Student: The target is an aldolase/citrate lyase family protein from Mycobacterium sp.

Target sequence: MALNQNGPAWLFCPADRQERFEKAAAAADVVILDLEDGVAAKDREAARKALTDTLLDPERTVVRINPSATADHQLDLDALTRTSYT

Starting minibinder sequence: LNFDKYNITIKPIPISKNTIMYRIRVSRKDKKDEYDPYEALMFFKKDSSGAPNPVDPEKELFRFLEEIIDILQ

Computed backbone of the complex, before any changes:
């Protein structure tokens, strides 16, 4: 739903860089909070915590998770159940 | 903003007959080895009436690049 009605500017933001979230949201129509390539494996637990603590607009915020063949995949999905993001 | 400090690549990718997605990557020239590039997408499309969105893609792309670089500083 959110993806079909959003404007043209989409920005990836590493999910462990919470200090950047508001600036990214101000700069783009959709923010893609990245748990995969934007975040080193050692930092992904912190990124998941930042994800559950954020208050970005879920209508304009999406999350990129790690591939299903990785151990992080299920951890990412579990974290998403604690958020309003899809 | 000083674009000379950055490597900027923009790749147009047609995704349908009415939509082009621009893939944008921005990184610092002097710190390539120390962090990943920032990645962004910008969609240029026409609605069913033929109206472009955004109306001026070069202007909106430049504005978006300025915002991305501001975040990187």
């Amino acid at each position: 739903m959110a993806l079909n009605q959003n404007g043209p500017a989409w920005l990836f933001c590493p999910a462990d860089r919470q200090e950047r979230f508001e600036k990214a949201a101000a700069a783009a129509d959709v923010v893609i909070l990245d748990l995969e390539d934007g975040v080193a494996a050692k930092d992904r637990e912190a990124a998941r915590k930042a994800l559950t603590d954020t208050l970005l607009d879920p209508e304009r915020t999406v999350v990129r998770i790690n591939p299903s063949a990785t151990a992080d995949h299920q951890l990412d999905l579990d974290a998403l159940t604690r958020t309003s993001y899809t | 903003l000083n674009f000379d400090k950055y490597n900027i690549t923009i790749k147009p990718i047609p995704i349908s007959k009415n939509t082009i997605m621009y893939r944008i990557r921005v990184s610092r020239k002097d710190k390539k080895d120390e962090y990943d590039p920032y990645e962004a997408l910008m969609f240029f499309k026409k609605d069913s009436s033929g109206a472009p969105n955004p109306v001026d893609p070069e202007k909106e792309l430049f504005r978006f690049l300025e915002e991305i670089i501001d975040i990187l500083q």

All structures and binding effects here are computed predictions, not measurements.

In the binder, Phe43 touches target Pro8 and Trp10, Glu67 touches target Ala27, and Ile71 touches target Lys23. Does a variant with Phe43→Gly, Glu67→Asp and Ile71→Leu outperform the starting baseline at binding?

Tutor: No, it is predicted to underperform. Asp67 and Leu71 keep the old contacts, and Leu71 adds target Ala24. Gly43 retains only a backbone hydrogen bond to target Pro8. Losing the ring is a plausible cause, though it is not isolated.

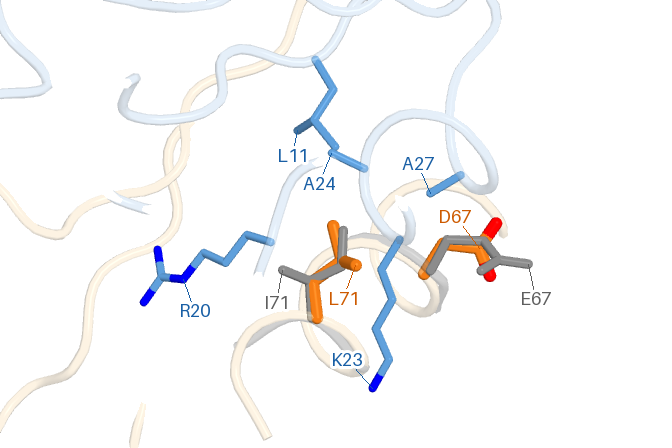
Binder Ile71→Leu and Glu67→Asp near target Lys23, Ala24 and Ala27, with old side chains gray, new ones orange and target residues blue. The close-ups each come from a single predicted structure, whose polar contacts are dashed; a bond that most other predictions lack is treated as absent in the text.

Student: At those same positions, do Phe43→Glu, Glu67→Phe and Ile71→Tyr raise, lower or preserve binding?

Tutor: They lower predicted binding sharply. The binder cannot be placed reliably on the target, so there are no contacts to explain the loss.

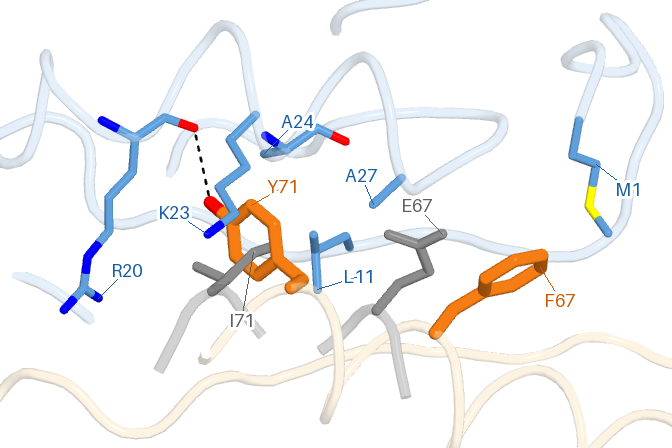
Binder Ile71→Tyr and Glu67→Phe with target Arg20, Lys23, Ala24 and Ala27.

Student: Binder Tyr38, on the third strand, lies against target Arg20 and hydrogen-bonds to it. How does Tyr38→Trp look?

Tutor: Unremarkable, with predicted binding about unchanged, so the baseline stays. Trp38 still leans on that arginine without the hydrogen bond, suggesting the bond is dispensable.

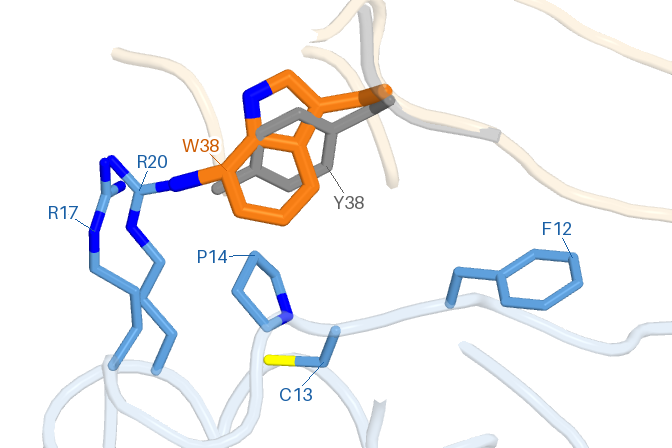
Binder Tyr38→Trp with target Phe12, Pro14 and Arg20.

Student: Phe64, in the binder's helix, touches target Ala9 and Ala28. Does Phe64→Leu outperform the baseline?

Tutor: Yes, it is predicted to bind better and becomes the baseline. Leu64 keeps only target Ala9. Elsewhere, binder Tyr35 reaches target Val39 and Ala40, and binder Asp36 forms a salt bridge with target Arg20, which loses its hydrogen bond to binder Tyr38. The smaller side chain may let the binder settle with that loop closer.

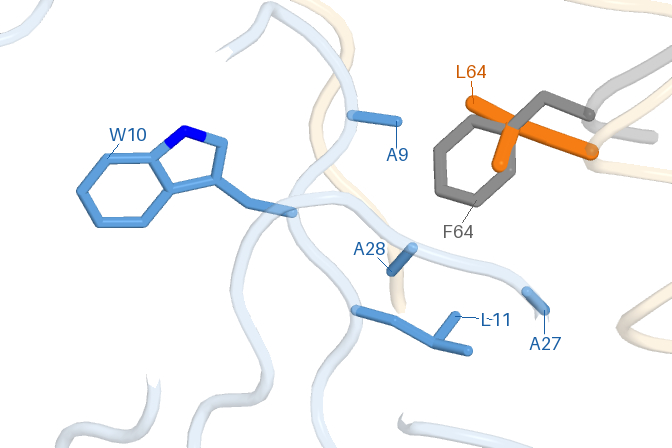
Binder Phe64→Leu with target Ala9, Ala27 and Ala28.

Student: On the binder's second and fourth strands, Thr19 grazes target Leu3 and Asn53 grazes target Pro8. Do Thr19→Val and Asn53→Arg raise, lower or preserve binding?

Tutor: They greatly lower modelled binding. Val19 rests on target Leu3, while Arg53 finds no lasting partner. Binder Tyr38 and Leu64 lose contact with target Arg20 and Ala9, respectively. The effect may be indirect, as the local contacts hardly explain it.

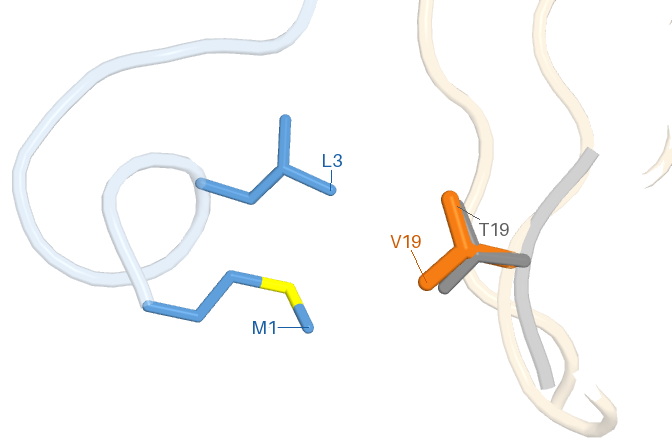
Binder Thr19→Val with target Met1 and Leu3.

Student: Binder Phe43, on the third strand, now touches target Leu3, Pro8 and Trp10. How does Phe43→Trp look?

Tutor: Poor; predicted binding deteriorates badly. Trp43 keeps those partners and the backbone hydrogen bond, but binder Tyr38 loses its packing against target Phe12, and binder Leu64 leaves target Ala9. Perhaps the larger ring fits only at the expense of other parts of the interface.

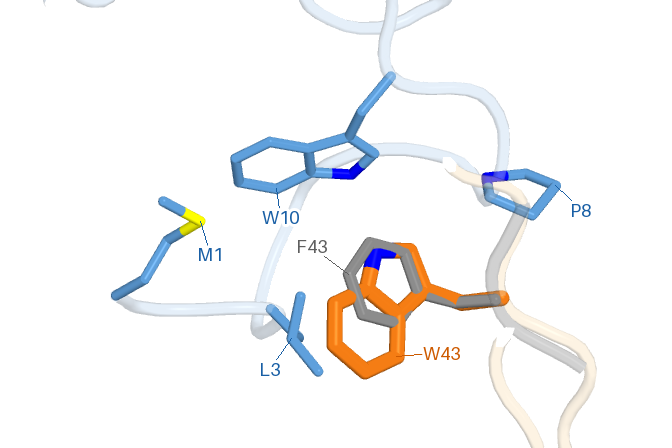
Binder Phe43→Trp with target Leu3, Pro8 and Trp10.

Student: Binder Asp4, in a loop, has no stable target contact, and binder Glu67 touches target Ala27. Binder Tyr38 now contacts target Leu11 through Pro14 and Arg20, with a hydrogen bond to the Phe12 backbone. Do Asp4→Asn, Tyr38→Met and Glu67→Lys outperform the baseline?

Tutor: Yes, predicted binding improves, and all three carry forward. Met38 sits against target Leu11, Cys13 and Arg20, Lys67 keeps target Ala27, and Asn4 remains unengaged. Flexible, nonpolar methionine may suit this patch, but the other mutations change the binder's charge, so none earns the credit alone.

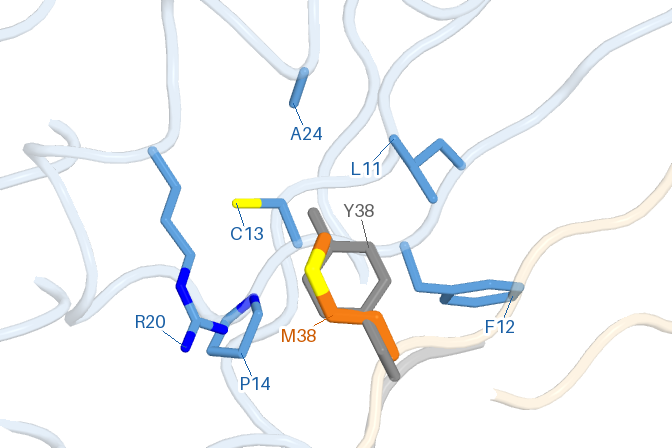
Binder Tyr38→Met with target Leu11, Cys13 and Arg20.

Student: Given those contacts of binder Met38, does Met38→Glu raise, lower or preserve binding?

Tutor: It lowers computed binding steeply. Glu38 makes a salt bridge with target Arg20 but gives up the nonpolar packing, and binder Asp36 loses a salt bridge with target Arg17. The new charge pair probably cannot repay those losses and the cost of stripping water from a carboxylate.

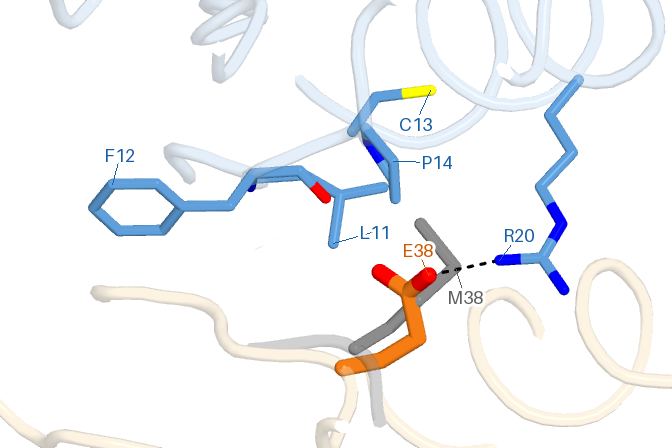
Binder Met38→Glu with target Leu11, Cys13 and Arg20.

Student: Binder loop residue Pro37 has no consistent target contact. Binder Leu41 pairs its strand backbone with target Trp10 and touches target Phe12. How do Pro37→Ala and Leu41→Met look?

Tutor: Promising: predicted binding improves, making this the baseline. Met41 keeps those contacts and adds packing against target Trp10. Ala37 brushes target Pro14 and Arg20, and binder Tyr35 gains target Gly38. Extra packing or a freer loop could be responsible, even though binder Arg23 now approaches the like-charged target Arg64.

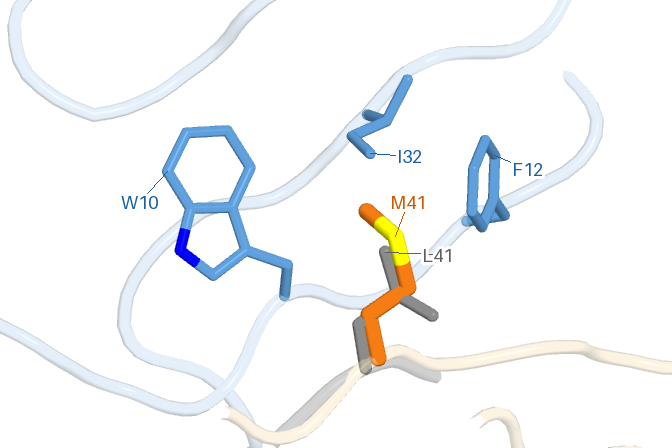
Binder Leu41→Met with target Trp10, Phe12 and Ile32.

Student: Binder Tyr35 lies along target Gly38, Val39 and Ala40, with a backbone hydrogen bond to target Arg17. The binder's own Ala40 touches target Leu11, and its Leu64 skims target Ala9 and Ala27. Do Tyr35→Trp, Ala40→Trp and Leu64→Trp outperform the baseline?

Tutor: No, they are predicted to underperform by far. Trp35 adds target Asp37, Trp40 spreads across target Ala9 through Leu11, Ala27 and Ala28, and Trp64 meets target Ala9. However, the binder shifts, and its Phe43 loses both packing and backbone pairing with target Pro8. The added bulk probably pries that end of the strand away.

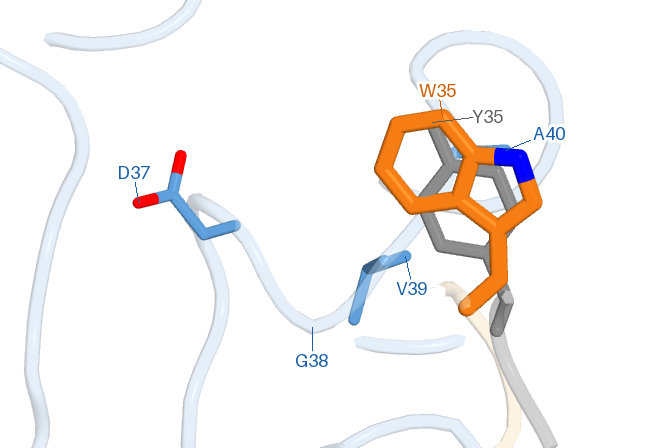
Binder Tyr35→Trp with target Asp37, Gly38, Val39 and Ala40.

Student: Along the binder's helix, Leu64 has those light contacts, Asp70 forms a salt bridge with target Lys23, and Leu72 just reaches target Arg20. Do Leu64→Ala, Asp70→Thr and Leu72→Ser raise, lower or preserve binding?

Tutor: They lower expected binding substantially. Ala64 and Thr70 disengage, Ser72 stays marginal, and binder Ile68 loses target Leu11. Binder Asp36 also loses its bridge to target Arg20. Together, the mutations may leave the helix poorly supported.

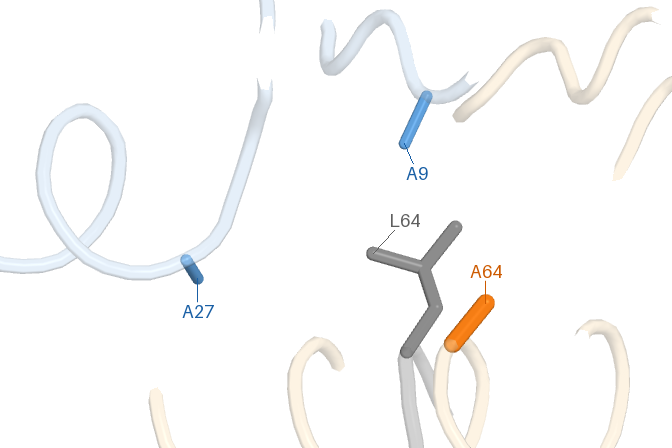
Binder Leu64→Ala with target Ala9 and Ala27.

Student: Binder Glu39 rests against target Phe12 and pairs with its backbone, while binder Asp70 bridges to target Lys23. How do Glu39→Gln and Asp70→Phe look?

Tutor: Unremarkable, with modelled binding much the same, so neither is kept. Gln39 retains only the backbone pairing, and Phe70 lies against target Lys23. Packing along the lysine's carbon chain may make up for the salt bridge.

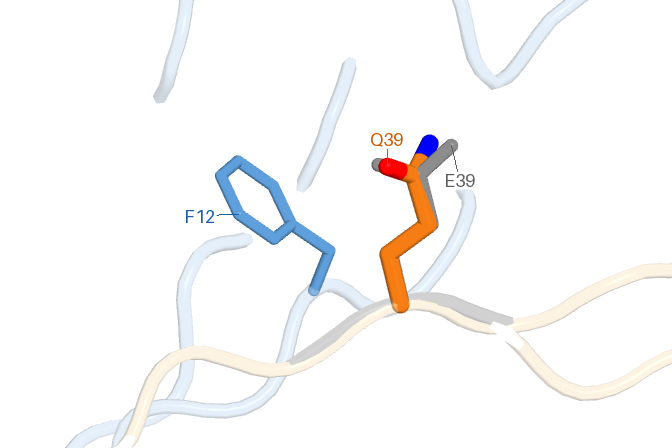
Binder Glu39→Gln with target Phe12.

Student: Binder Asp36 bridges to target Arg17 and Arg20, and binder Phe43 sits on target Pro8 and Trp10. Do Asp36→His and Phe43→Asp outperform the baseline?

Tutor: No, predicted binding is far weaker. His36 has no steady partner, and Asp43 pairs its backbone with target Gly7 instead of Pro8. The binder moves, taking its Tyr35 off target Gly38 through Ala40. Losing either the salt bridges or the aromatic packing could explain the drop.

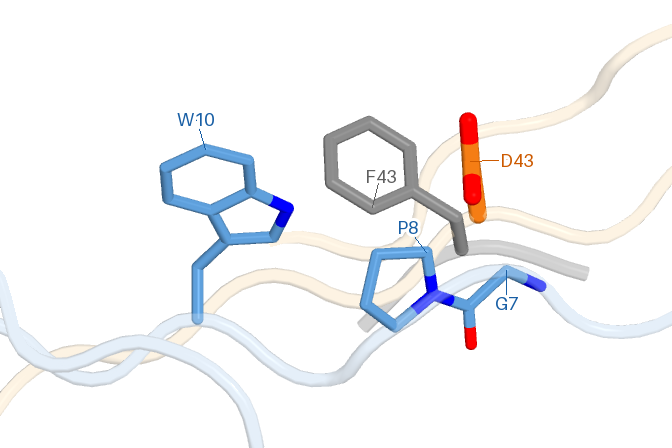
Binder Phe43→Asp with target Gly7, Pro8 and Trp10.

Student: Binder loop residue Glu34 makes no persistent target contact. Does Glu34→Pro raise, lower or preserve binding?

Tutor: It roughly preserves predicted binding, and the baseline stands. Pro34 is also unengaged. Binder Asp33 gains a salt bridge with target Arg17 while binder Met38 loses target Arg20, changes that may offset each other.

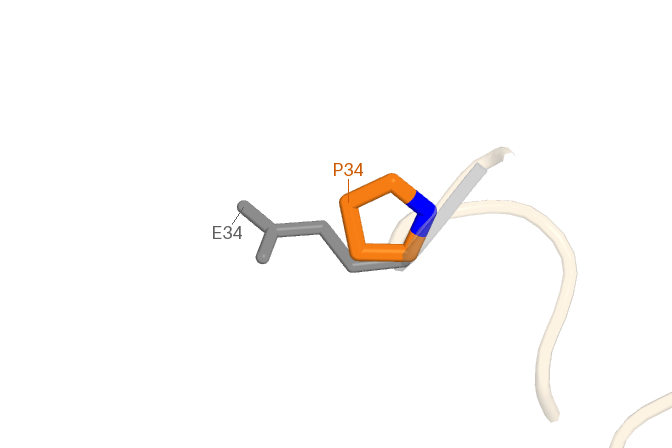
Binder Glu34→Pro, with no target residue near enough to draw.

Student: Binder Met41 touches target Trp10 and Phe12, while Leu65 in the binder's helix has no regular target partner. How do Met41→Leu and Leu65→Ile look?

Tutor: Unremarkable, with computed binding about level, so neither is adopted. Leu41 keeps the backbone pairing and target Phe12 but stops packing against target Trp10. That cautions against crediting methionine alone for the earlier gain.

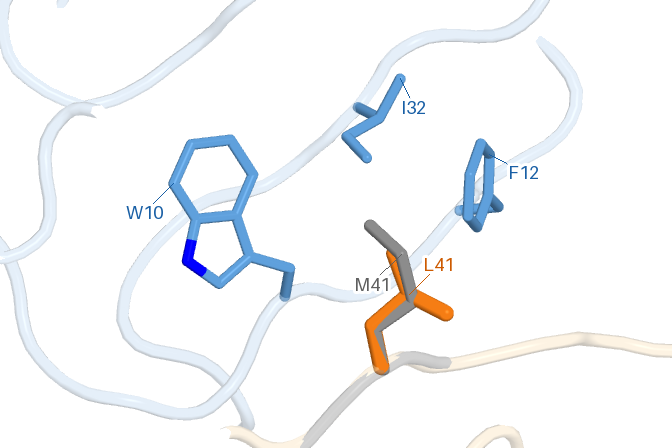
Binder Met41→Leu with target Trp10, Phe12 and Ile32.

Student: Binder Ala37 brushes target Pro14 and Arg20, binder Met38 contacts target Leu11, Cys13 and Arg20, and binder Ile68 touches target Leu11. Do Ala37→Met, Met38→Arg and Ile68→Val outperform the baseline?

Tutor: No, they are predicted to underperform severely. Met37 has no stable contact, and the shorter Val68 scarcely reaches target Leu11. Arg38 touches target Pro14 but brings positive charge close to target Arg17 and Arg20. Repulsion and lost packing may both contribute.

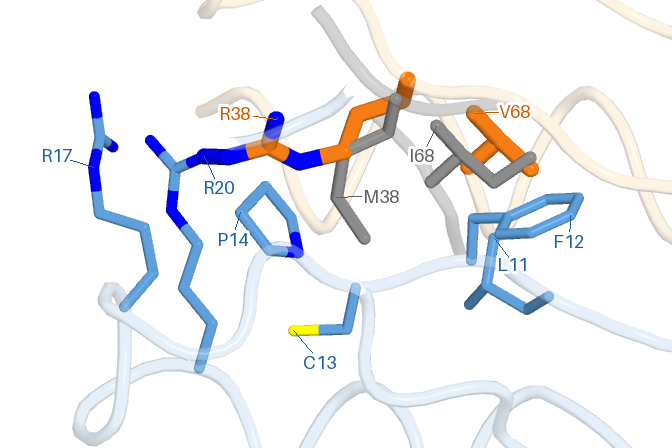
Binder Met38→Arg and Ile68→Val with target Leu11, Pro14, Arg17 and Arg20.

Student: Which design is best overall?

Tutor: The one carrying Asp4→Asn, Pro37→Ala, Tyr38→Met, Leu41→Met, Phe64→Leu and Glu67→Lys. It is predicted to bind far better than the start, with a confidently modelled interface.

Final sequence: LNFNKYNITIKPIPISKNTIMYRIRVSRKDKKDEYDAMEAMMFFKKDSSGAPNPVDPEKELFRLLEKIIDILQ

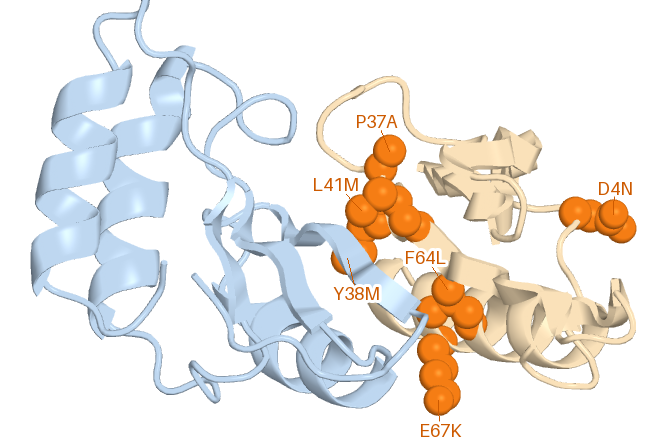
The final complex, with the target pale blue, the binder pale orange and side chains that differ from the start as orange spheres.

Student: What does this target want from a binder?

Tutor: The predictions favor a binder strand whose positions 39, 41 and 43 pair backbones with target Phe12, Trp10 and Pro8. On that strand, they favor phenylalanine at 43, methionine or leucine at 41, and an uncharged, largely nonpolar residue such as methionine at 38.

In the preceding loop, the favored design sets binder Tyr35 against target Gly38 through Ala40, and the acidic binder Asp36 beside target Arg17 and Arg20. In the binder's helix, leucine is preferred to phenylalanine at 64, Ile68 covers target Leu11, and Ile71 meets target Arg20, Lys23 and Ala24. Binder positions 34, 39 and 70 appear more tolerant.

The clearest things to avoid in the binder are glutamate at 38 and tryptophan at 43, each predicted to be very costly alone. With less certainty, because the mutations come in groups, the predictions also disfavor arginine at 38, removing the ring at 43 or the charge at 36, crowding the interface with tryptophans, and trimming the helix's nonpolar side chains.